Engineer: The target is the DUF4352 domain-containing protein from Dyella choica.
Target sequence: MMLIANRARTLILSASVLIMGCAIAKPTTVSLSAGGIQASAKLGKASINSATQAHFVHAQLTLDDKAGKLKAVNLNCFVLVLNEITSDEIHVDSMASVLTDPYPADAKGRIQVPVYWVFSAQNPVDISLLPTARLSIRPGMSSCFHY
Starting minibinder sequence: MKKTISREELKELVEYHFKYMLPHYKFKGLSDDEIKDEVRDQIELELLPMMGFTQDEIDDIYDVMLELIDEVYEEFN

Here is the predicted structure of the unmutated complex.
Amino acid sequence: MMLIANRARTLILSASVLIMGCAIAKPTTVSLSAGGIQASAKLGKASINSATQAHFVHAQLTLDDKAGKLKAVNLNCFVLVLNEITSDEIHVDSMASVLTDPYPADAKGRIQVPVYWVFSAQNPVDISLLPTARLSIRPGMSSCFHY
Amino acid sequence: MKKTISREELKELVEYHFKYMLPHYKFKGLSDDEIKDEVRDQIELELLPMMGFTQDEIDDIYDVMLELIDEVYEEFN
Repeated sequence: MMLIANRARTLILSASVLIMGCAIAKPTTVSLSAGGIQASAKLGKASINSATQAHFVHAQLTLDDKAGKLKAVNLNCFVLVLNEITSDEIHVDSMASVLTDPYPADAKGRIQVPVYWVFSAQNPVDISLLPTARLSIRPGMSSCFHY
Repeated sequence: MKKTISREELKELVEYHFKYMLPHYKFKGLSDDEIKDEVRDQIELELLPMMGFTQDEIDDIYDVMLELIDEVYEEFN
């Protein structure tokens, strides 16, 4: 599920030309190459969970094995780094809990899945800095890619 | 004041869950019944509470949710 929190839409009616020029912000895409795997995350909305004050950063995650041999991936290997703060958890967007088993690739060795990363309130992030985010592999993880 | 969800919205939630999680459940080798049980648990015990529903509110829609899980599973298979 993708939550669209639209708190306030300020309509600036100064000029139609200006609205068209500013109406489409290019989404931030962050990428990582690791062995034959090309990973990218097209960053979307960020939100604050009201119960925990954690920041959720939503993205479309794509993994592509050029050799076409990838069978599954441990999604927990992927972290988003923002302002030198590393995300805690990654979830498939339709899940509230972390997956403990690998997520399968398709027959072409590709994964396309909506996710969100969690940044706990104990490590506050400035989400205005999302354009500076990096996609990375969590240090010390093994068995990230299953062939 | 009780939080509610329309049948159409609940079906969209179930469809969204199946779209991205059914491949994972099949990869794990779950049977049809195990998949339906897992989807029920994820929606009832995790997703709806994360969306702010109380157990009383979930109880009101429980039978519809089960019906939708069966319906959507057949659509995906």
Every structure and outcome discussed here is a model's prediction, and none has been measured.

Engineer: The starting design is the first template. Take Y16G/E38K. On the binder's first helix, Y16 hydrogen-bonds to the target's D93 and rests against D93 and S94. E38, on the second helix, has no steady contact with the target. How does this variant fare?

Analyst: It is predicted to be strongly deleterious, so the template stays as it is. The model no longer places the binder dependably, which leaves no new contacts to describe. Glycine has no side chain, so the likely loss is everything the tyrosine offered D93 and S94. E38K reverses a charge at the same time, so the blame can't be assigned with certainty.

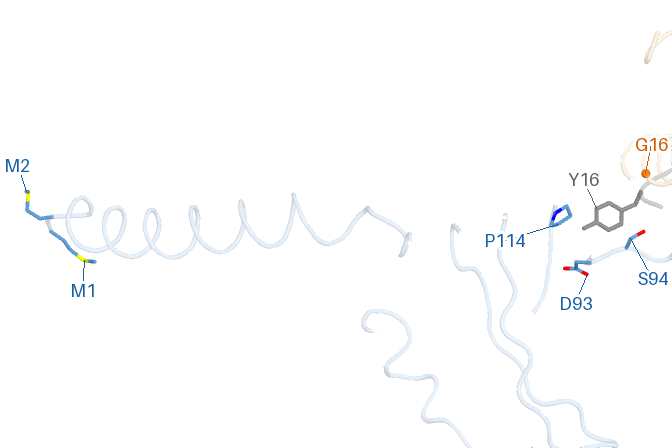
Close-up of Y16G, with the old side chain in gray, the new one in orange and target residues including D93, S94 and P114 in blue. These views use one predicted model apiece and draw its polar contacts as dashes; the description keeps to bonds found in a majority of the models.

Engineer: Next is F27W/L47M. F27, on the first helix, sits against the target's A72 and P104. L47, on the second, touches S94 and M95. Both replacements are still hydrophobic.

Analyst: Even so, the variant is expected to be a much weaker binder, and its position on the target becomes uncertain. Tryptophan is bulkier than phenylalanine and may not fit beside A72 and P104. That is only an inference, since L47M changes a second contact residue.

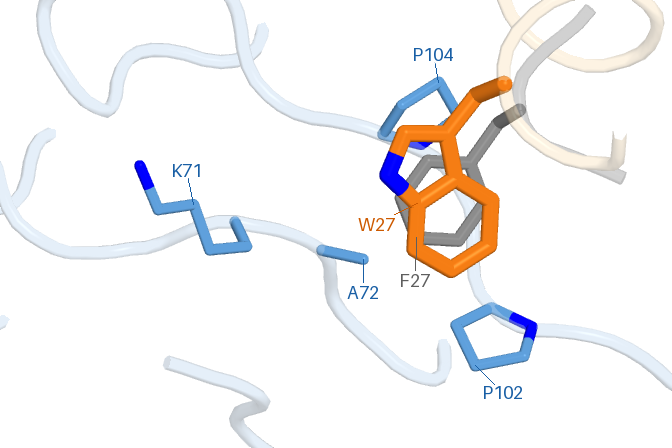
Close-up of F27W, laid onto the earlier design's pose, with target residues K71, A72, P102 and P104.

Engineer: What about Y16R/M50E? It puts a positive charge at 16, where the tyrosine meets the target's D93 and S94. It also puts a negative one at 50, where a second-helix methionine lies against A96.

Analyst: This one is computed to be highly unfavorable, and the template is kept. No reliable arrangement of the complex emerges. Arginine could in principle attract D93, but it lacks tyrosine's aromatic ring, and glutamate gives up the greasy surface M50 held against A96. Either mutation could be responsible.

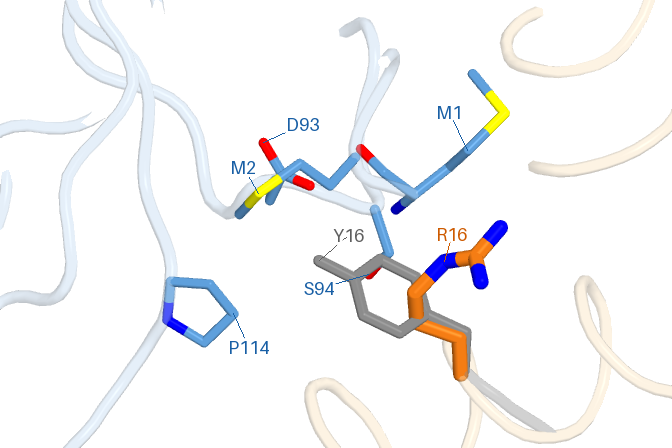
Close-up of Y16R, laid onto the earlier design's pose, with target residues including D93, S94 and P114.

Engineer: Y16E/Y20H changes two first-helix tyrosines. Y16 has the contacts already described. Y20 lies against the target's V113 and P114, and its backbone hydrogen-bonds to Y103.

Analyst: Predicted binding is greatly reduced, and the model can't settle where the binder sits. Glutamate brings a negative charge towards D93, which is also negative, so repulsion is a plausible cause. Histidine is smaller and more polar than the tyrosine that faced V113 and P114, so Y20H may contribute too.

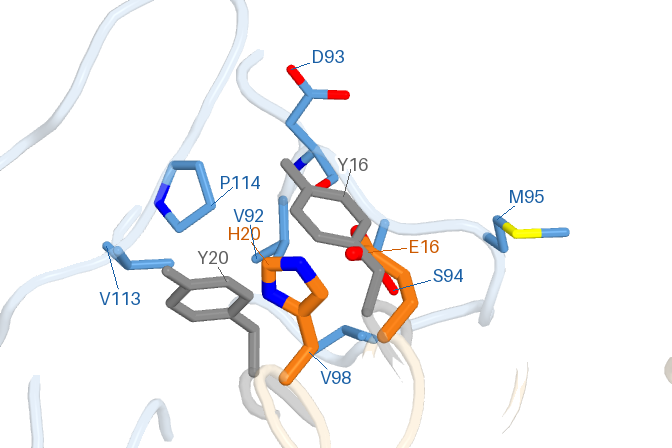
Close-up of Y16E and Y20H, with target residues including D93, S94, V113 and P114.

Engineer: Now H24Y/D56E. H24 is on the first helix, touching the target's L99, Y103 and P104, and its side chain hydrogen-bonds to the backbone of P102. D56, on the third helix, has no steady contact with the target.

Analyst: This variant is predicted to be strongly beneficial, and both mutations carry forward into a new template. Y24 keeps L99, Y103 and P104 and adds contact with D101 and P102. Its side chain now hydrogen-bonds to the backbone of T100 and D101. Tyrosine pairs a larger aromatic ring with a polar hydroxyl, which probably suits this mixed surface. E56 still has no steady contact, so the contacts point to Y24, though the two mutations aren't separated.

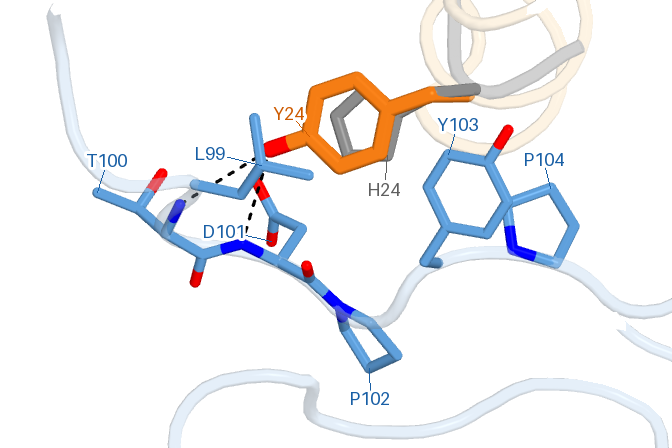
Close-up of H24Y, with target residues L99, T100, D101, P102, Y103 and P104.

Engineer: On that template, consider F27N/Q42E. F27 still rests on the target's A72 and P104, while Q42, on the second helix, lies against M95.

Analyst: The variant is expected to be a far weaker binder, so neither mutation is kept. Its pose can't be trusted, and the contacts of N27 and E42 are unknown. Asparagine is small and polar, a poor match for the nonpolar contact F27 made, but this variant alone doesn't rule out a fault in Q42E.

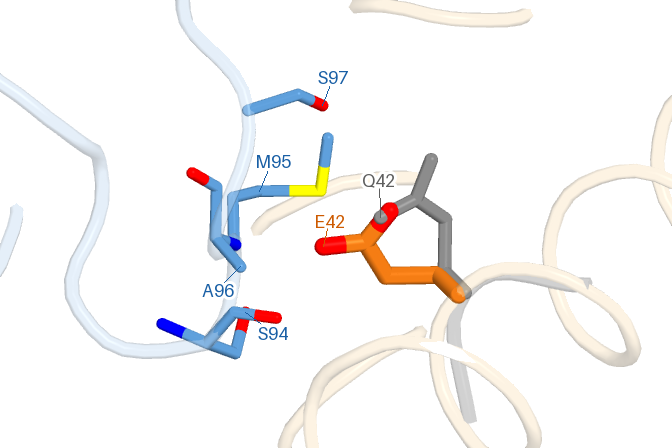
Close-up of Q42E, laid onto the earlier design's pose, with target residues S94, M95, A96 and S97.

Engineer: And Y16S/F27V? Y16 hydrogen-bonds to the target's D93 and touches S94, and F27 covers A72 and P104.

Analyst: It is computed to be strongly unfavorable, with no dependable placement of the binder. Both mutations replace an aromatic ring with a much smaller side chain, so lost contact area is the likely problem. Which position matters more can't be told from this pair.

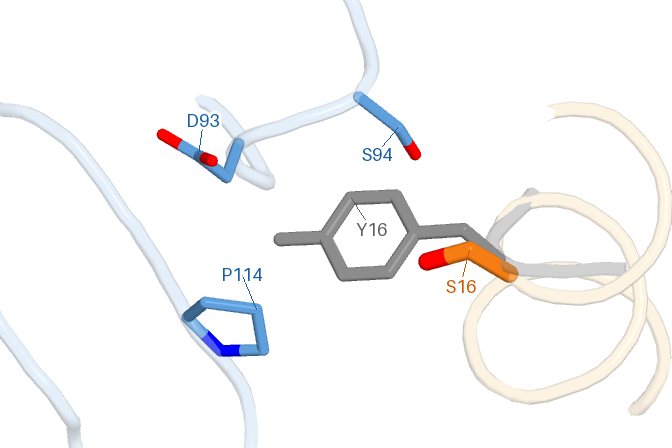
Close-up of Y16S, laid onto the earlier design's pose, with target residues D93, S94 and P114.

Engineer: P23F/L47M adds an aromatic ring on the first helix, where P23 only grazes the target's P104. It also swaps L47, which touches S94.

Analyst: Predicted binding falls sharply, and the template is unchanged. The model offers no firm pose. Phenylalanine is a different shape from proline and may crowd its surroundings, but the old contacts are too slight to explain so large a drop, and L47M confuses the matter.

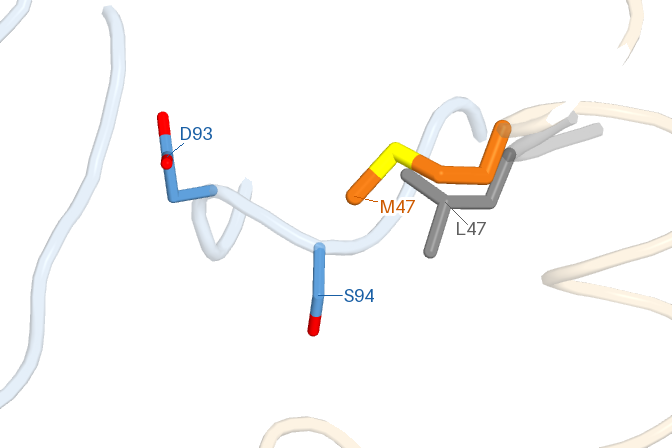
Close-up of L47M, laid onto the earlier design's pose, with target residues D93 and S94.

Engineer: H17L/Y24W is next. H17, on the first helix, hydrogen-bonds to the target's S94. Y24 spans L99 to P104 and hydrogen-bonds to the backbone of T100 and D101.

Analyst: This variant is predicted to be highly deleterious, and the binder's placement is lost. Leucine can't form the hydrogen bond H17 made. Tryptophan keeps an aromatic surface but is larger and has no hydroxyl. Either change could hurt, and the pair doesn't separate them.

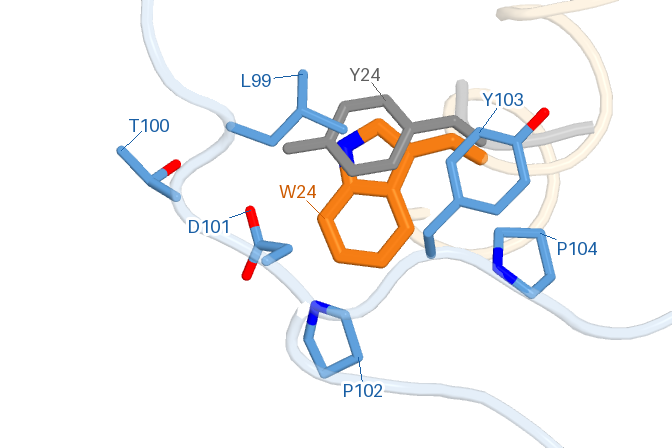
Close-up of Y24W, laid onto the earlier design's pose, with target residues L99, T100, D101, P102, Y103 and P104.

Engineer: Y24W also comes paired with F27A. Y24 has the contacts just given, and F27 sits on the target's A72 and P104.

Analyst: Here too the variant is expected to bind much more weakly, with no settled position on the target. Alanine leaves little of the surface that F27 laid over A72 and P104. Y24W is now in two failing pairs, which counts against it without isolating it.

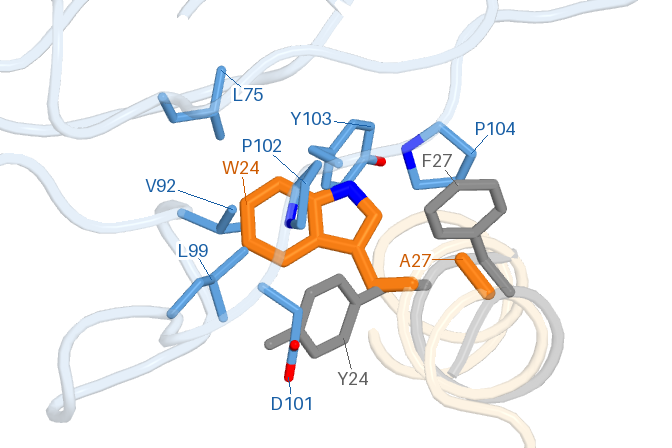
Close-up of Y24W and F27A, laid onto the earlier design's pose, with target residues including L99, D101, P102, Y103 and P104.

Engineer: Y24Q/E46H keeps a polar group at 24 but removes the ring that lies along the target's L99 to P104. E46, on the second helix, touches A96.

Analyst: The computed result is strongly unfavorable, and the template stands. Nothing reliable can be said about how Q24 or H46 meets the target. Glutamine can hydrogen-bond but has no aromatic face, so polarity alone probably doesn't replace tyrosine. E46H remains a possible contributor.

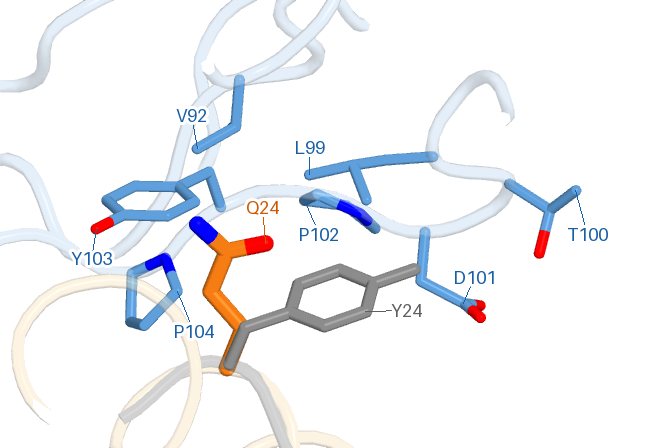
Close-up of Y24Q, laid onto the earlier design's pose, with target residues including L99, T100, D101, P102, Y103 and P104.

Engineer: F27Y/Q42E brings back the glutamate at 42, this time with tyrosine at 27. The old F27 touches the target's A72 and P104, and the old Q42 touches M95.

Analyst: The variant is predicted to be beneficial, a plain gain, and both mutations join the template. Y27 keeps the contacts with A72 and P104. E42 stays against M95 and adds hydrogen bonds to S97 and to the backbone of A96 and S97, while M50 now reaches F56. In exchange, H17 loses its bond to S94 itself and L47 its contact there. The new polar contacts at E42 probably help, though F27Y came with it. F27N/Q42E was built on the same template, so the gap between the two variants comes from residue 27: tyrosine is far better there than asparagine.

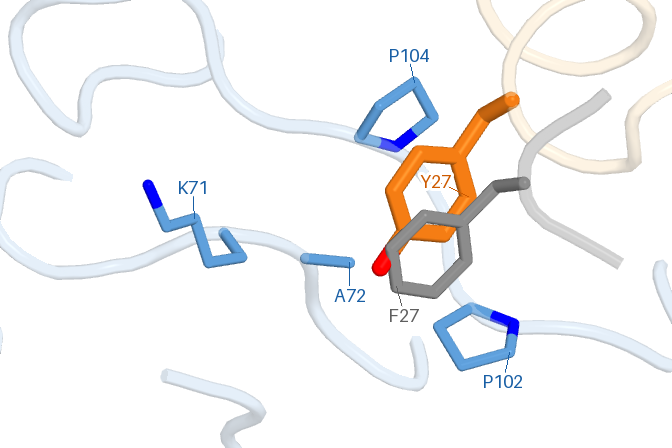
Close-up of F27Y, with target residues K71, A72, P102 and P104.

Engineer: Y24H/E46T restores the original histidine at 24, in place of the tyrosine that covers the target's L99 to P104. E46 has only marginal contact with A96 and S97.

Analyst: Binding is predicted to be much reduced, and the template is retained. The pose becomes unreliable. Histidine has a smaller ring than tyrosine and no hydroxyl, which fits the earlier gain from H24Y, but E46T prevents a clean comparison.

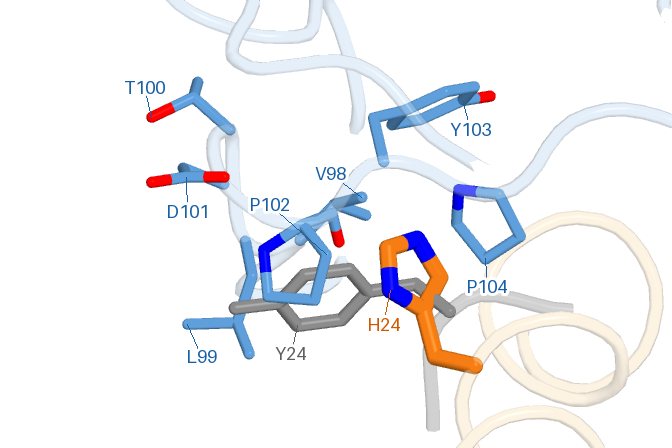
Close-up of Y24H, with target residues including L99, T100, D101, P102, Y103 and P104.

Engineer: What does E9T/E42L do? E9, on the first helix, has no steady contact with the target. E42 touches M95 and hydrogen-bonds to S97 and to the backbone of A96 and S97.

Analyst: It is expected to be a weaker binder, a plain loss rather than a drastic one, so E42 stays. L42 still rests against M95, but its hydrogen bonds are gone, as a nonpolar side chain can't make them. H17 also shifts: it bonds to S94 itself instead of its backbone and no longer lies against S94 or M95. T9 has no steady contact, so E42L is the likelier cause.

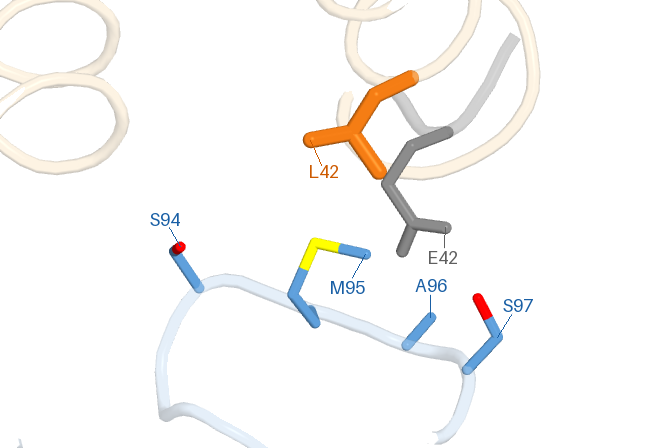
Close-up of E42L, with target residues S94, M95, A96 and S97.

Engineer: Consider H17S/K28A. In the template, H17 hydrogen-bonds to the backbone of the target's S94 and touches S94 and M95. K28, also on the first helix, forms a salt bridge with D101.

Analyst: The variant is computed to be very unfavorable, with no trustworthy pose. Alanine can't supply the positive charge that K28 held against negative D101, and serine is much smaller than histidine. Both losses are plausible causes, and they arrive together.

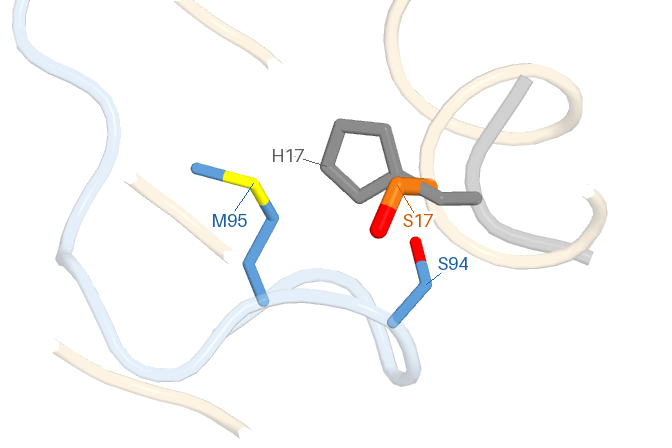
Close-up of H17S, laid onto the earlier design's pose, with target residues S94 and M95.

Engineer: H17Y/Y24K puts a larger ring at 17, beside the target's S94 and M95. It takes one away at 24, beside L99 to P104.

Analyst: Predicted binding drops heavily, and the template doesn't change. The model finds no stable answer for the complex. Lysine brings charge but no aromatic surface, so it probably can't cover what Y24 covers. Whether H17Y is harmful by itself is unresolved.

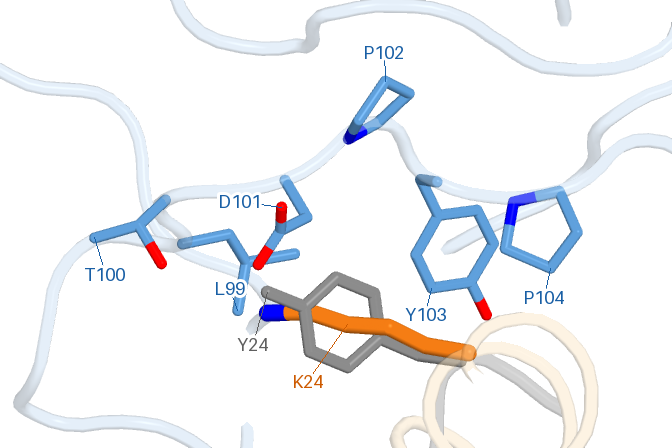
Close-up of Y24K, laid onto the earlier design's pose, with target residues L99, T100, D101, P102, Y103 and P104.

Engineer: Y16E returns, now with E46D. Y16 still bonds to the target's D93 and rests on D93 and S94, and E46 has its slight contact with A96 and S97.

Analyst: This pairing is predicted to be strongly deleterious, again without a dependable placement. E46D keeps the charge and only shortens the side chain, so Y16E, which sets negative against negative at D93, is the likelier cause.

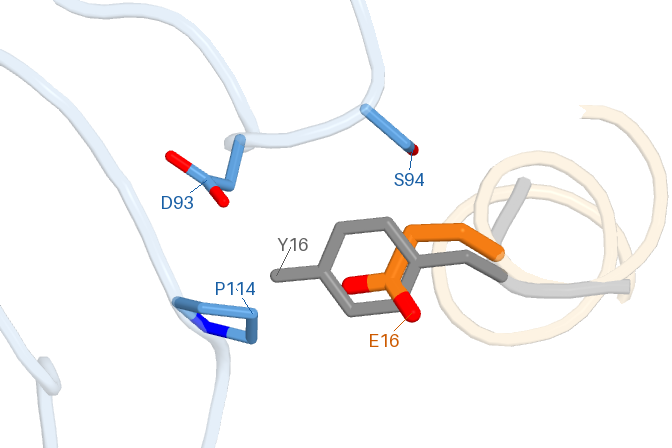
Close-up of Y16E, laid onto the earlier design's pose, with target residues D93, S94 and P114.

Engineer: Last, P23F/Y25I. Both residues are on the first helix at the edge of the contact: P23 grazes the target's P104, and Y25 grazes M95.

Analyst: The variant is expected to be a far weaker binder, and its pose is lost. Such slight contacts don't explain the size of the fall. The mutations may disturb the binder itself, but the predictions don't show that.

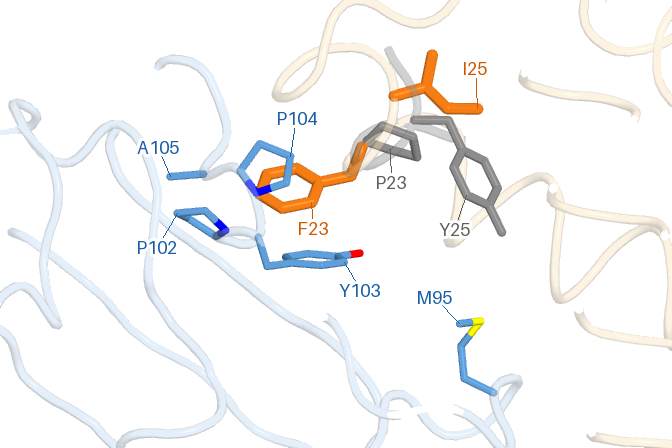
Close-up of P23F and Y25I, laid onto the earlier design's pose, with target residues including M95, P102, Y103 and P104.

Engineer: Which design stands as the overall best?

Analyst: The template carrying H24Y, D56E, F27Y and Q42E. It is predicted to be a far stronger binder than the starting design, with a confident interface.
Final sequence: MKKTISREELKELVEYHFKYMLPYYKYKGLSDDEIKDEVRDEIELELLPMMGFTQEEIDDIYDVMLELIDEVYEEFN

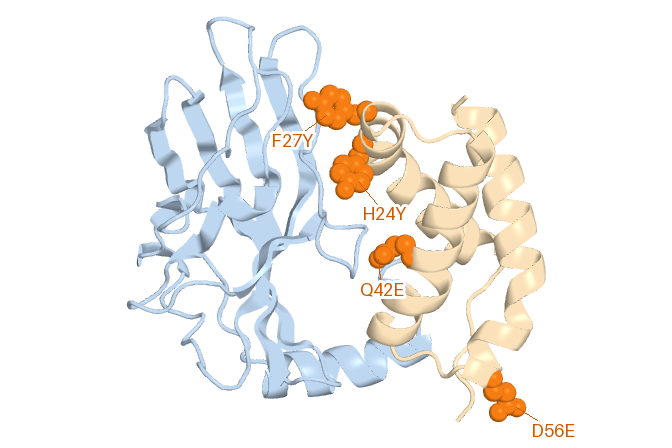
The whole final complex, with the target in pale blue, the binder in pale orange and the side chains that differ from the start as orange spheres.

Engineer: What do the predictions favor in a binder for this target?

Analyst: They favor a first helix rich in tyrosine. At 24, tyrosine is the best supported choice, lying along the target's L99 to P104 and bonding to its backbone; histidine, tryptophan, glutamine and lysine all appear in much weaker variants. At 16, tyrosine suits D93 and S94, while glycine, serine, arginine and glutamate all appear in failures. Position 27 wants a single aromatic ring against A72 and P104. Phenylalanine and tyrosine both serve, asparagine is clearly worse than tyrosine, and valine, alanine and tryptophan look poor, though each came with another mutation.

Around these, the model keeps Y20 on V113 and P114, M21 on V92, M95 and L99, and a positive K28 facing D101. M21 was never varied, and Y20 and K28 only alongside other changes. On the second helix, position 42 favors a side chain that can hydrogen-bond near A96 and S97, with glutamate preferred to leucine, while M50 offers a nonpolar surface to F56 and A96.

What to avoid is negative charge facing D93, and small or ringless side chains at 16, 24 and 27. Changes at 17, 23, 46 and 47 also appear only in failing variants, but always with a partner, so caution there is sensible and the cause remains open.